User: The target is bacterial small ribosomal subunit protein uS17: MPKKRLVGVVVSDKMDKTVTVKVERLVKHAKFGKYVKRTKKFYAHDENNACRVGDVVEIEESRPLSKLKRWVVVNILERSKLSETPEIEETIDIEGGSEQ

The starting nanobody, numbered sequentially along its chain, is: QVQLQESGGGLVQAGGSLRLSCTTSGFTGPIKVLSWFRQAPGEEREFVGAILVKVGVTYYADSVKGRFTISRDNAKNTFYLQMNSLKTEDTAVYYCAANVLIEILSSDEEDYDYWGQGTQVTVSS

Predicted starting complex, target first:
């Protein structure tokens, strides 16, 4: 069975062979029953340091590479023309397996 | 009301081709992922392939890779599964399914929020 893949935007490339990827999702608001946008950040392995901030990338599930790094960049779908996107300082969660 | 409806199934000889359609209606926002599954009699439902709608990236099960192609027509709210070089093993009920929450390529049925009723494909030798 194929591994899961997510699409997101690189928001930090400051670490060696590791990028931070922001992924948007809709979550149903428990109290009001409407969907709201939420973002999550994932640490993804970038073996060749090929990603730049602002790139649209595809990340794939992998076995844990570290405590926070369970994803690998497998494709750069769209290259940023601007070399920077503001870094967002948010709580970072590792998501492995299926989404709930 | 939200609806997915498959069509285009039927009887085809081995080696032949068939195109299935999945017509979508009633969605209040964009579909994030559209996938195809199939179920042969007495078998579990299995993943065939999926498309990330925004970026157009496709992914296929190994058993159909190179023979099946997923595409879409935004103007008609319709997705297609083009099936070429059909084999008797491709005989199954084919379902389309949608994820409206997140752009995730997944073969797990639980990652899809909406399902069609299915269309029968029968490949004869």
């Amino acid at each position: 069975m194929p591994k899961k893949r997510l699409v997101g935007v690189v928001v930090s490339d400051k670490m060696d062979k590791t990028v931070t990827v922001k992924v948007e999702r809709l979550v149903k608001h428990a109290k009001f029953g409407k969907y709201v946008k939420r973002t999550k950040k994932f640490y993804a392995h970038d073996e060749n340091n090929a990603c730049r901030v602002g790139d649209v990338v595809e990340i794939e599930e992998s076995r844990p590479l570290s405590k926070l790094k369970r994803w690998v960049v497998v494709n750069i779908l769209e290259r940023s023309k601007l070399s920077e996107t503001p870094e967002i300082e948010e709580t970072i969660d590792i998501e492995g397996g299926s989404e709930q | 009301q939200v609806q997915l409806q498959e069509s285009g199934g039927g009887l085809v000889q081995a080696g032949g081709s068939l195109r299935l359609s999945c017509t979508t209606s009633g969605f209040t926002g964009p579909i994030k992922v559209l996938s195809w599954f199939r179920q042969a009699p007495g078998e579990e439902r299995e993943f065939v392939g999926a498309i990330l709608v925004k970026v157009g990236v496709t992914y296929y099960a190994d058993s159909v890779k190179g023979r099946f192609t997923i595409s879409r027509d935004n103007a008609k709210n319709t997705f297609y599964l083009q099936m070429n070089s059909l084999k008797t093993e491709d005989t199954a009920v084919y379902y389309c399914a949608a994820n409206v929450l997140i752009e995730i390529l997944s073969s797990d049925e639980e990652d899809y929020d909406y399902w069609g009723q299915g269309t029968q494909v029968t490949v004869s030798s």

Reply: Every structure here, and every gain, loss or lack of change, is computed rather than measured.

User: Is the L101G variant worth synthesizing if my goal is tighter binding?

Reply: No, it is predicted to bind worse than the start, which remains the working design. Leu101 in CDR3 lies against target Leu26 and Tyr35 and forms a backbone hydrogen bond with Leu26. The variant has no reliable pose, but glycine presumably gives up that hydrophobic contact and loosens the loop.

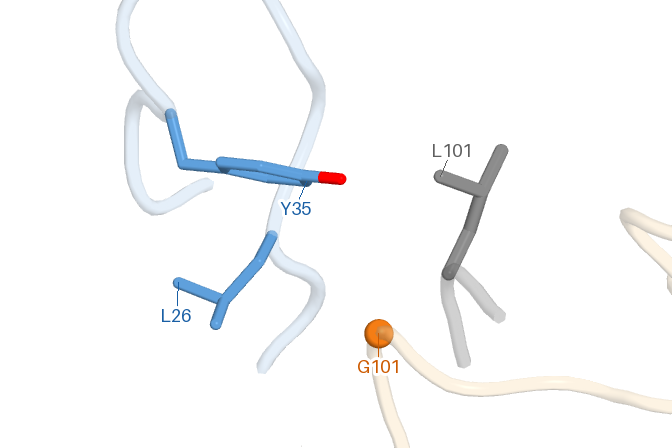
L101G is shown with the old side chain gray, the new residue orange, and target Leu26 and Tyr35 blue. Throughout, dashed lines are the polar contacts of just the one model drawn; the description keeps to bonds found in a majority of the models.

User: Can I order L105Y without worrying about losing binding?

Reply: No, binding is expected to drop. Leu105 in CDR3 pairs its backbone with that of target Arg5 and rests against the same residue. The variant cannot be placed with confidence; the bulkier ring may fit poorly beside this strand.

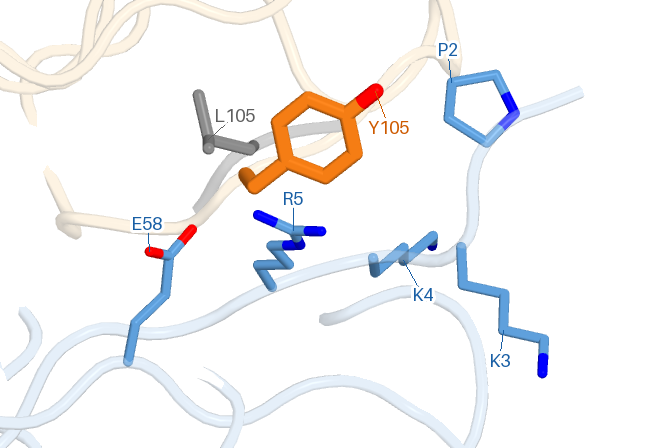
L105Y is overlaid on the working design's pose, near target Lys4, Arg5 and Glu58.

User: How does V55I compare with the working design in affinity?

Reply: The predictions match closely, so valine stays. Val55 in CDR2 touches target Leu77. Isoleucine also reaches target Val7, but the added contact brings no clear benefit.

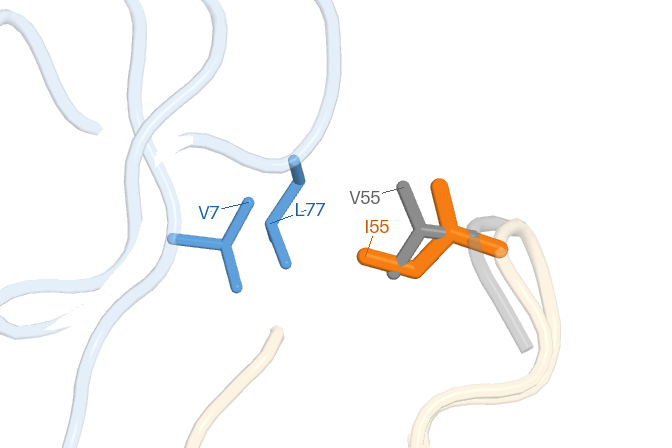
V55I is shown beside target Val7 and Leu77.

User: Is E103T likely to harm binding?

Reply: Yes, it is predicted to be harmful. Glu103 in CDR3 sits against target Val7, while the variant has no dependable placement. Threonine is shorter and branches near the backbone, which might matter, but the contacts do not settle it.

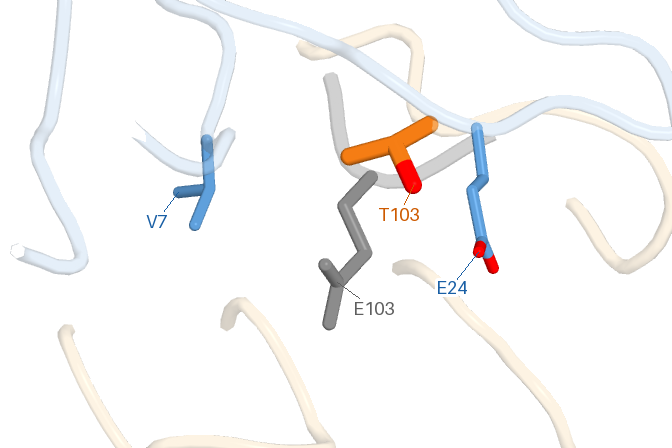
E103T is overlaid on the working design's pose, with target Val7 and Glu24.

User: Is I104V worth making for tighter binding?

Reply: No, its computed binding is worse. Ile104 in CDR3 leans on target Leu6. The variant's pose is uncertain, but valine is a carbon smaller and may cover that hydrophobic neighbour less well.

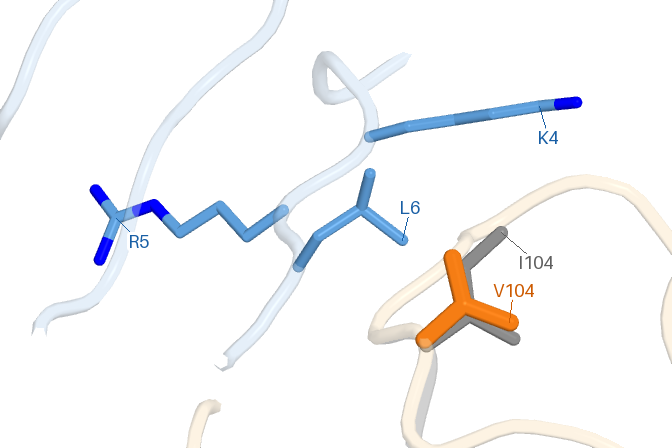
I104V is shown with target Lys4, Arg5 and Leu6.

User: Can I make the S107T swap without losing binding?

Reply: No, predicted binding falls. Ser107 in CDR3 touches target Met1, and no trustworthy arrangement emerges with threonine. Its extra methyl group could crowd the target's N-terminus, though that is only a guess.

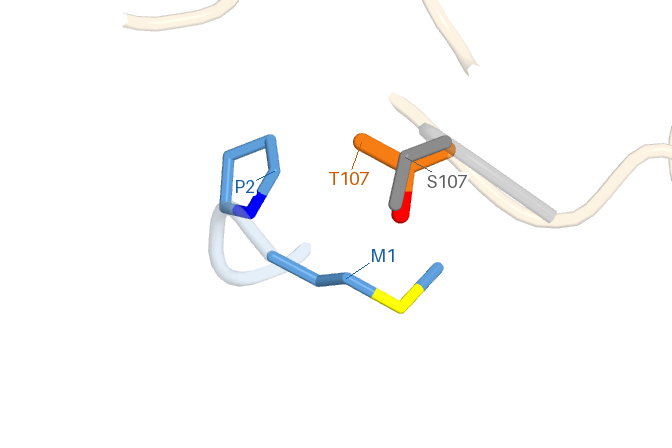
S107T is superimposed on the working design's pose, beside target Met1 and Pro2.

User: How does I102L measure up against the working design?

Reply: It falls short in the predictions. Ile102 in CDR3 nestles among target Leu6, Val23 and Arg25; the leucine variant's contacts are unresolved. Since both side chains are hydrophobic and equal in size, the position of the branch probably matters.

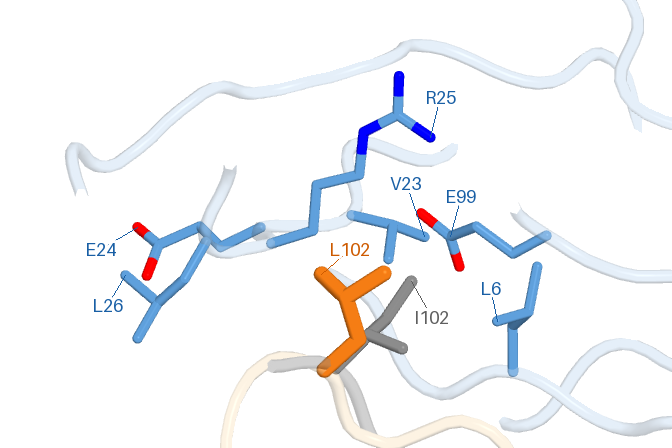
I102L is overlaid on the working design's pose, near target Leu6, Val23 and Arg25.

User: Is L52Y likely to hurt binding?

Reply: No, it is predicted to help, and it becomes the working design. Leu52 in CDR2 only grazes target Val7. Tyrosine lies against target Val7 and Glu58 and hydrogen-bonds to Glu58, so a ring with a polar tip seems to suit this mixed surface.

Elsewhere, binder Ser107 gains a hydrogen bond to the backbone of target Pro2. Binder Leu105 loses its packing against target Arg5, and binder Asp108 loses its salt bridge to target Lys4.

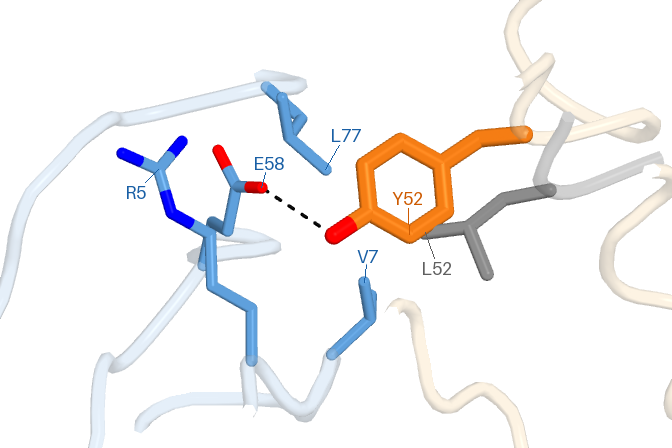
L52Y is shown among target Arg5, Val7, Glu58 and Leu77.

User: Would Y52N be worth synthesizing to tighten binding?

Reply: No, it is expected to bind far worse, so Tyr52 stays. The variant cannot be positioned reliably. Asparagine can form hydrogen bonds, but it is probably too short to replace tyrosine's bond to target Glu58, and it has no ring to cover target Val7.

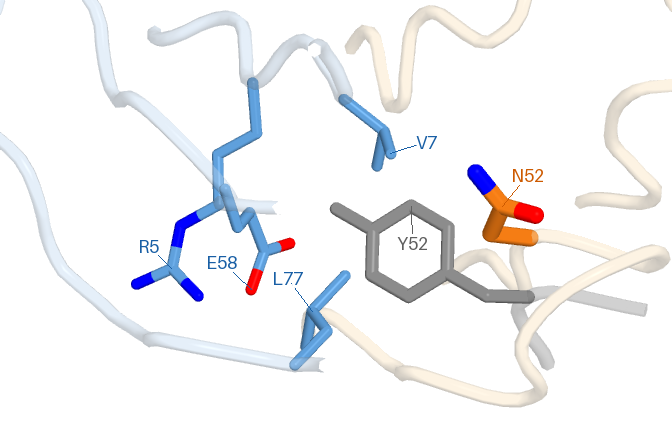
Y52N is shown with target Arg5, Val7, Glu58 and Leu77.

User: Can I order I102R and expect to keep binding?

Reply: No, computed binding drops sharply, with no convincing pose. Arginine would bring a long, positively charged side chain to where isoleucine meets target Leu6, Val23 and Arg25. Both the hydrophobic neighbours and the like charge plausibly work against it.

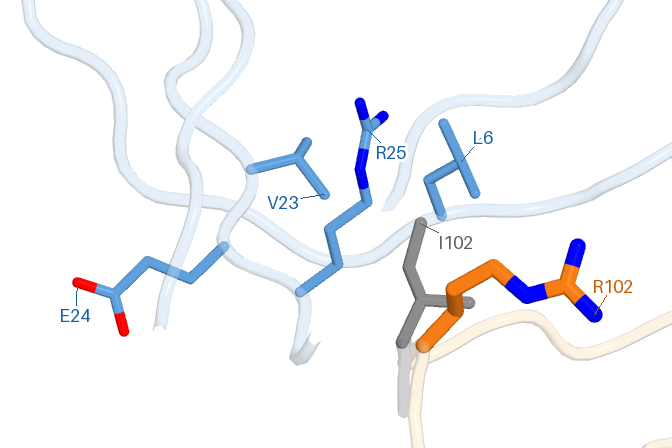
I102R is shown near target Leu6, Val23, Glu24 and Arg25.

User: How does E103P compare with the working design?

Reply: Its predicted affinity falls far short. In the working design, Glu103 both touches target Val7 and shares a backbone hydrogen bond with it. The variant's geometry is unclear, but proline lacks an amide hydrogen and restricts the backbone, so it likely disrupts this strand-like pairing.

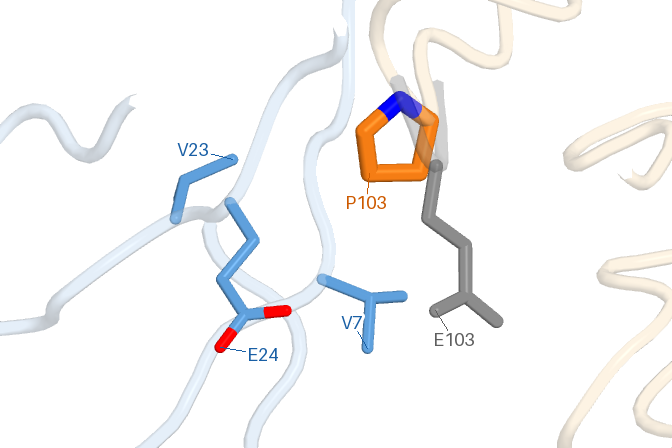
E103P is shown with target Val7, Val23 and Glu24.

User: Is E103M likely to be harmful?

Reply: No, it is predicted to be neutral, and Glu103 is retained. Methionine keeps both the backbone bond and the contact with target Val7, suggesting that the negative charge is dispensable. Binder Asp108 regains its salt bridge to target Lys4, while binder Ser107 loses its bond to target Pro2.

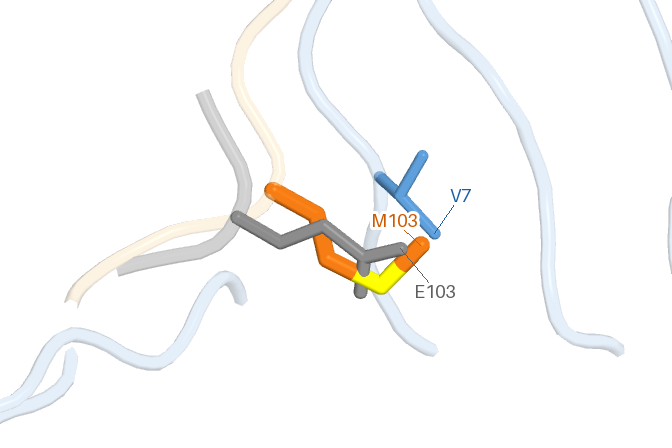
E103M is shown beside target Val7, with the earlier binder laid onto the variant's pose.

User: If I want tighter binding, is I102N worth making?

Reply: No, modelled binding is far worse. No credible pose emerges, but a small polar amide is probably a poor substitute for isoleucine against target Leu6, Val23 and Arg25.

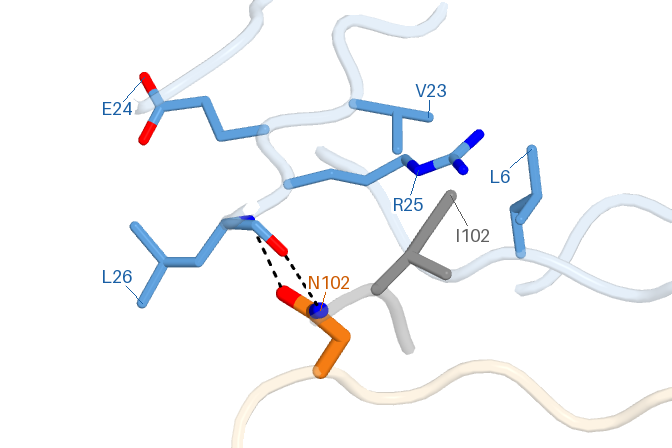
I102N is shown near target Leu6, Val23, Arg25 and Leu26.

User: Can I swap in E103D without weakening binding?

Reply: No, binding is predicted to weaken. Aspartate keeps the backbone bond and contact with target Val7. Binder Ser107 loses its bond to target Pro2, but that also happens in the neutral E103M trial, so the contacts do not explain the drop. Together with threonine, it suggests that this position prefers a longer side chain.

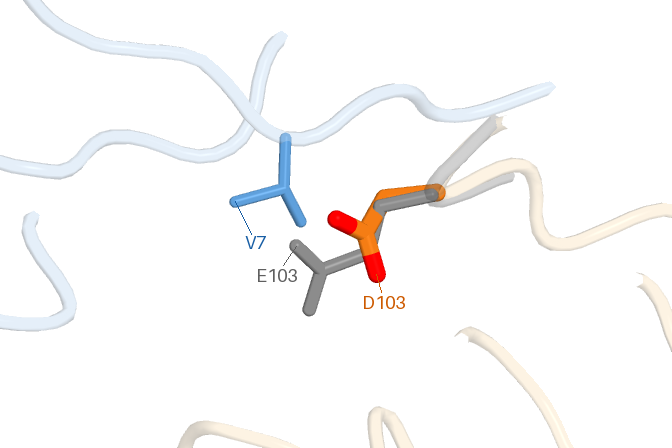
E103D is shown next to target Val7.

User: Where does L105Q stand relative to the working design?

Reply: It ranks lower in predicted affinity. Glutamine preserves the backbone bond with target Arg5. Binder Val57 picks up contact with target Leu77, and binder Ser107 loses its bond to target Pro2. These shifts give no clear cause, though leucine's nonpolar shape may suit the site better.

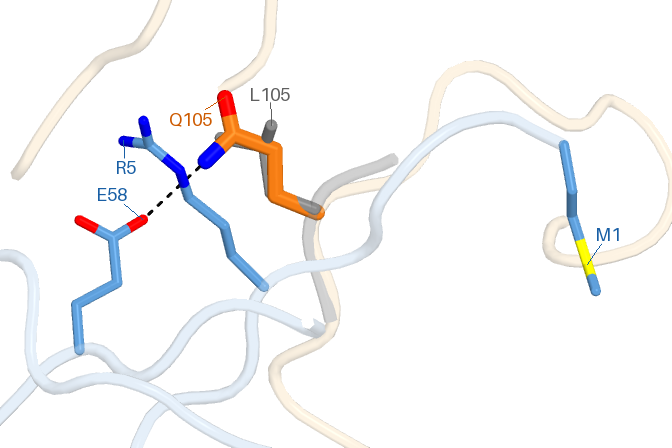
L105Q is shown with target Met1, Arg5 and Glu58.

User: Is G29L likely to damage binding?

Reply: No, the predicted effect is beneficial, and the swap joins L52Y in the working design. Gly29 in CDR1 has no consistent contact with the target, whereas leucine reaches target Leu26 and Tyr35. Binder Leu101 also rests on these residues, so the new side chain probably covers that hydrophobic patch more fully.

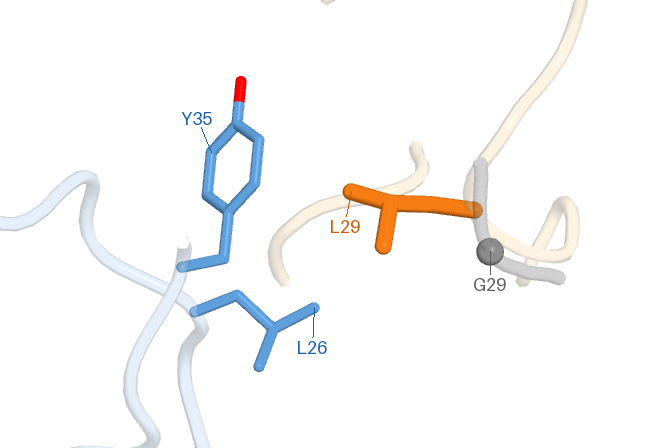
G29L is shown beside target Leu26 and Tyr35.

User: Is V55Y worth synthesizing for higher affinity?

Reply: Yes, it is expected to bind better, and it is carried forward. Val55 touches target Leu77; tyrosine keeps that contact and extends to target Val7, Val56 and Glu78. The broad ring seems to span a surface that isoleucine, tried in the starting design, only partly reaches. Binder Asp108 also recovers its salt bridge to target Lys4, as binder Ser107 gives up its bond to target Pro2.

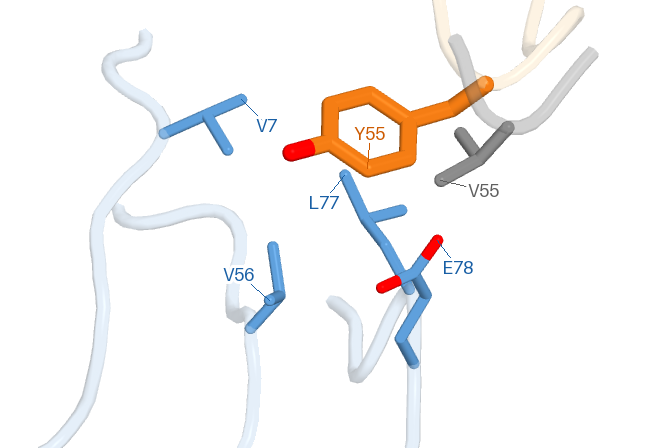
V55Y is shown among target Val7, Val56, Leu77 and Glu78.

User: Can I order L105F without risking a loss of binding?

Reply: No, computed binding declines, so leucine stays. Both residues keep the backbone bond and packing with target Arg5 here. However, binder Val57 loses contact with target Leu77, and the salt bridge from binder Asp108 to target Lys4 disappears. The ring may nudge the binder out of position, which would also fit the result with tyrosine.

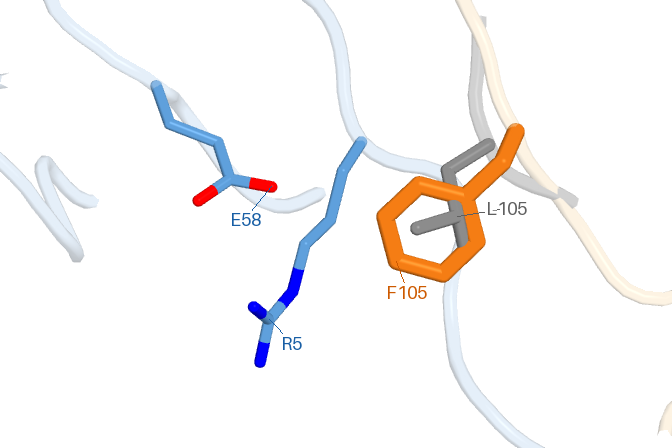
L105F is shown with target Arg5 and Glu58.

User: Which design comes out best overall?

Reply: The G29L/L52Y/V55Y variant, which is predicted to bind far better than the start, with moderate confidence in its modelled interface. Its sequence is: QVQLQESGGGLVQAGGSLRLSCTTSGFTLPIKVLSWFRQAPGEEREFVGAIYVKYGVTYYADSVKGRFTISRDNAKNTFYLQMNSLKTEDTAVYYCAANVLIEILSSDEEDYDYWGQGTQVTVSS

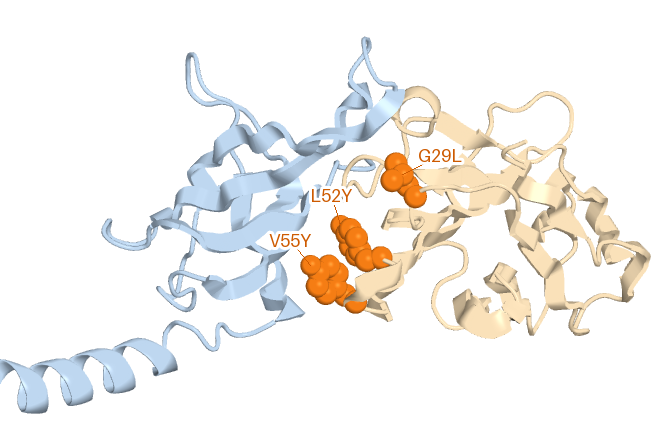
The whole final complex shows the target in pale blue and the binder in pale orange, with the G29L/L52Y/V55Y side chains as orange spheres.

User: What does this target want from a binder?

Reply: The predictions favor a CDR3 that runs along the target's strands, with binder Leu101, Glu103 and Leu105 making backbone hydrogen bonds to target Leu26, Val7 and Arg5, respectively. They favor closely fitted aliphatic side chains there: leucine at 101 and 105, and isoleucine at 102 and 104. Position 103 appears to need length more than charge, accepting glutamate or methionine. Further along, binder Asp108 and Asp111 form salt bridges with target Lys4.

Around that core, the predictions favor larger side chains in the other loops: leucine at 29 against target Leu26 and Tyr35, tyrosine at 52 to cover target Val7 and bond to Glu58, and tyrosine at 55 across the surface around target Leu77.

They disfavor polar or charged residues at binder position 102, proline or short side chains at 103, smaller residues at 52, 101 and 104, aromatic rings or glutamine at 105, and threonine at 107. Even conservative CDR3 swaps such as I102L and I104V are predicted to cost binding.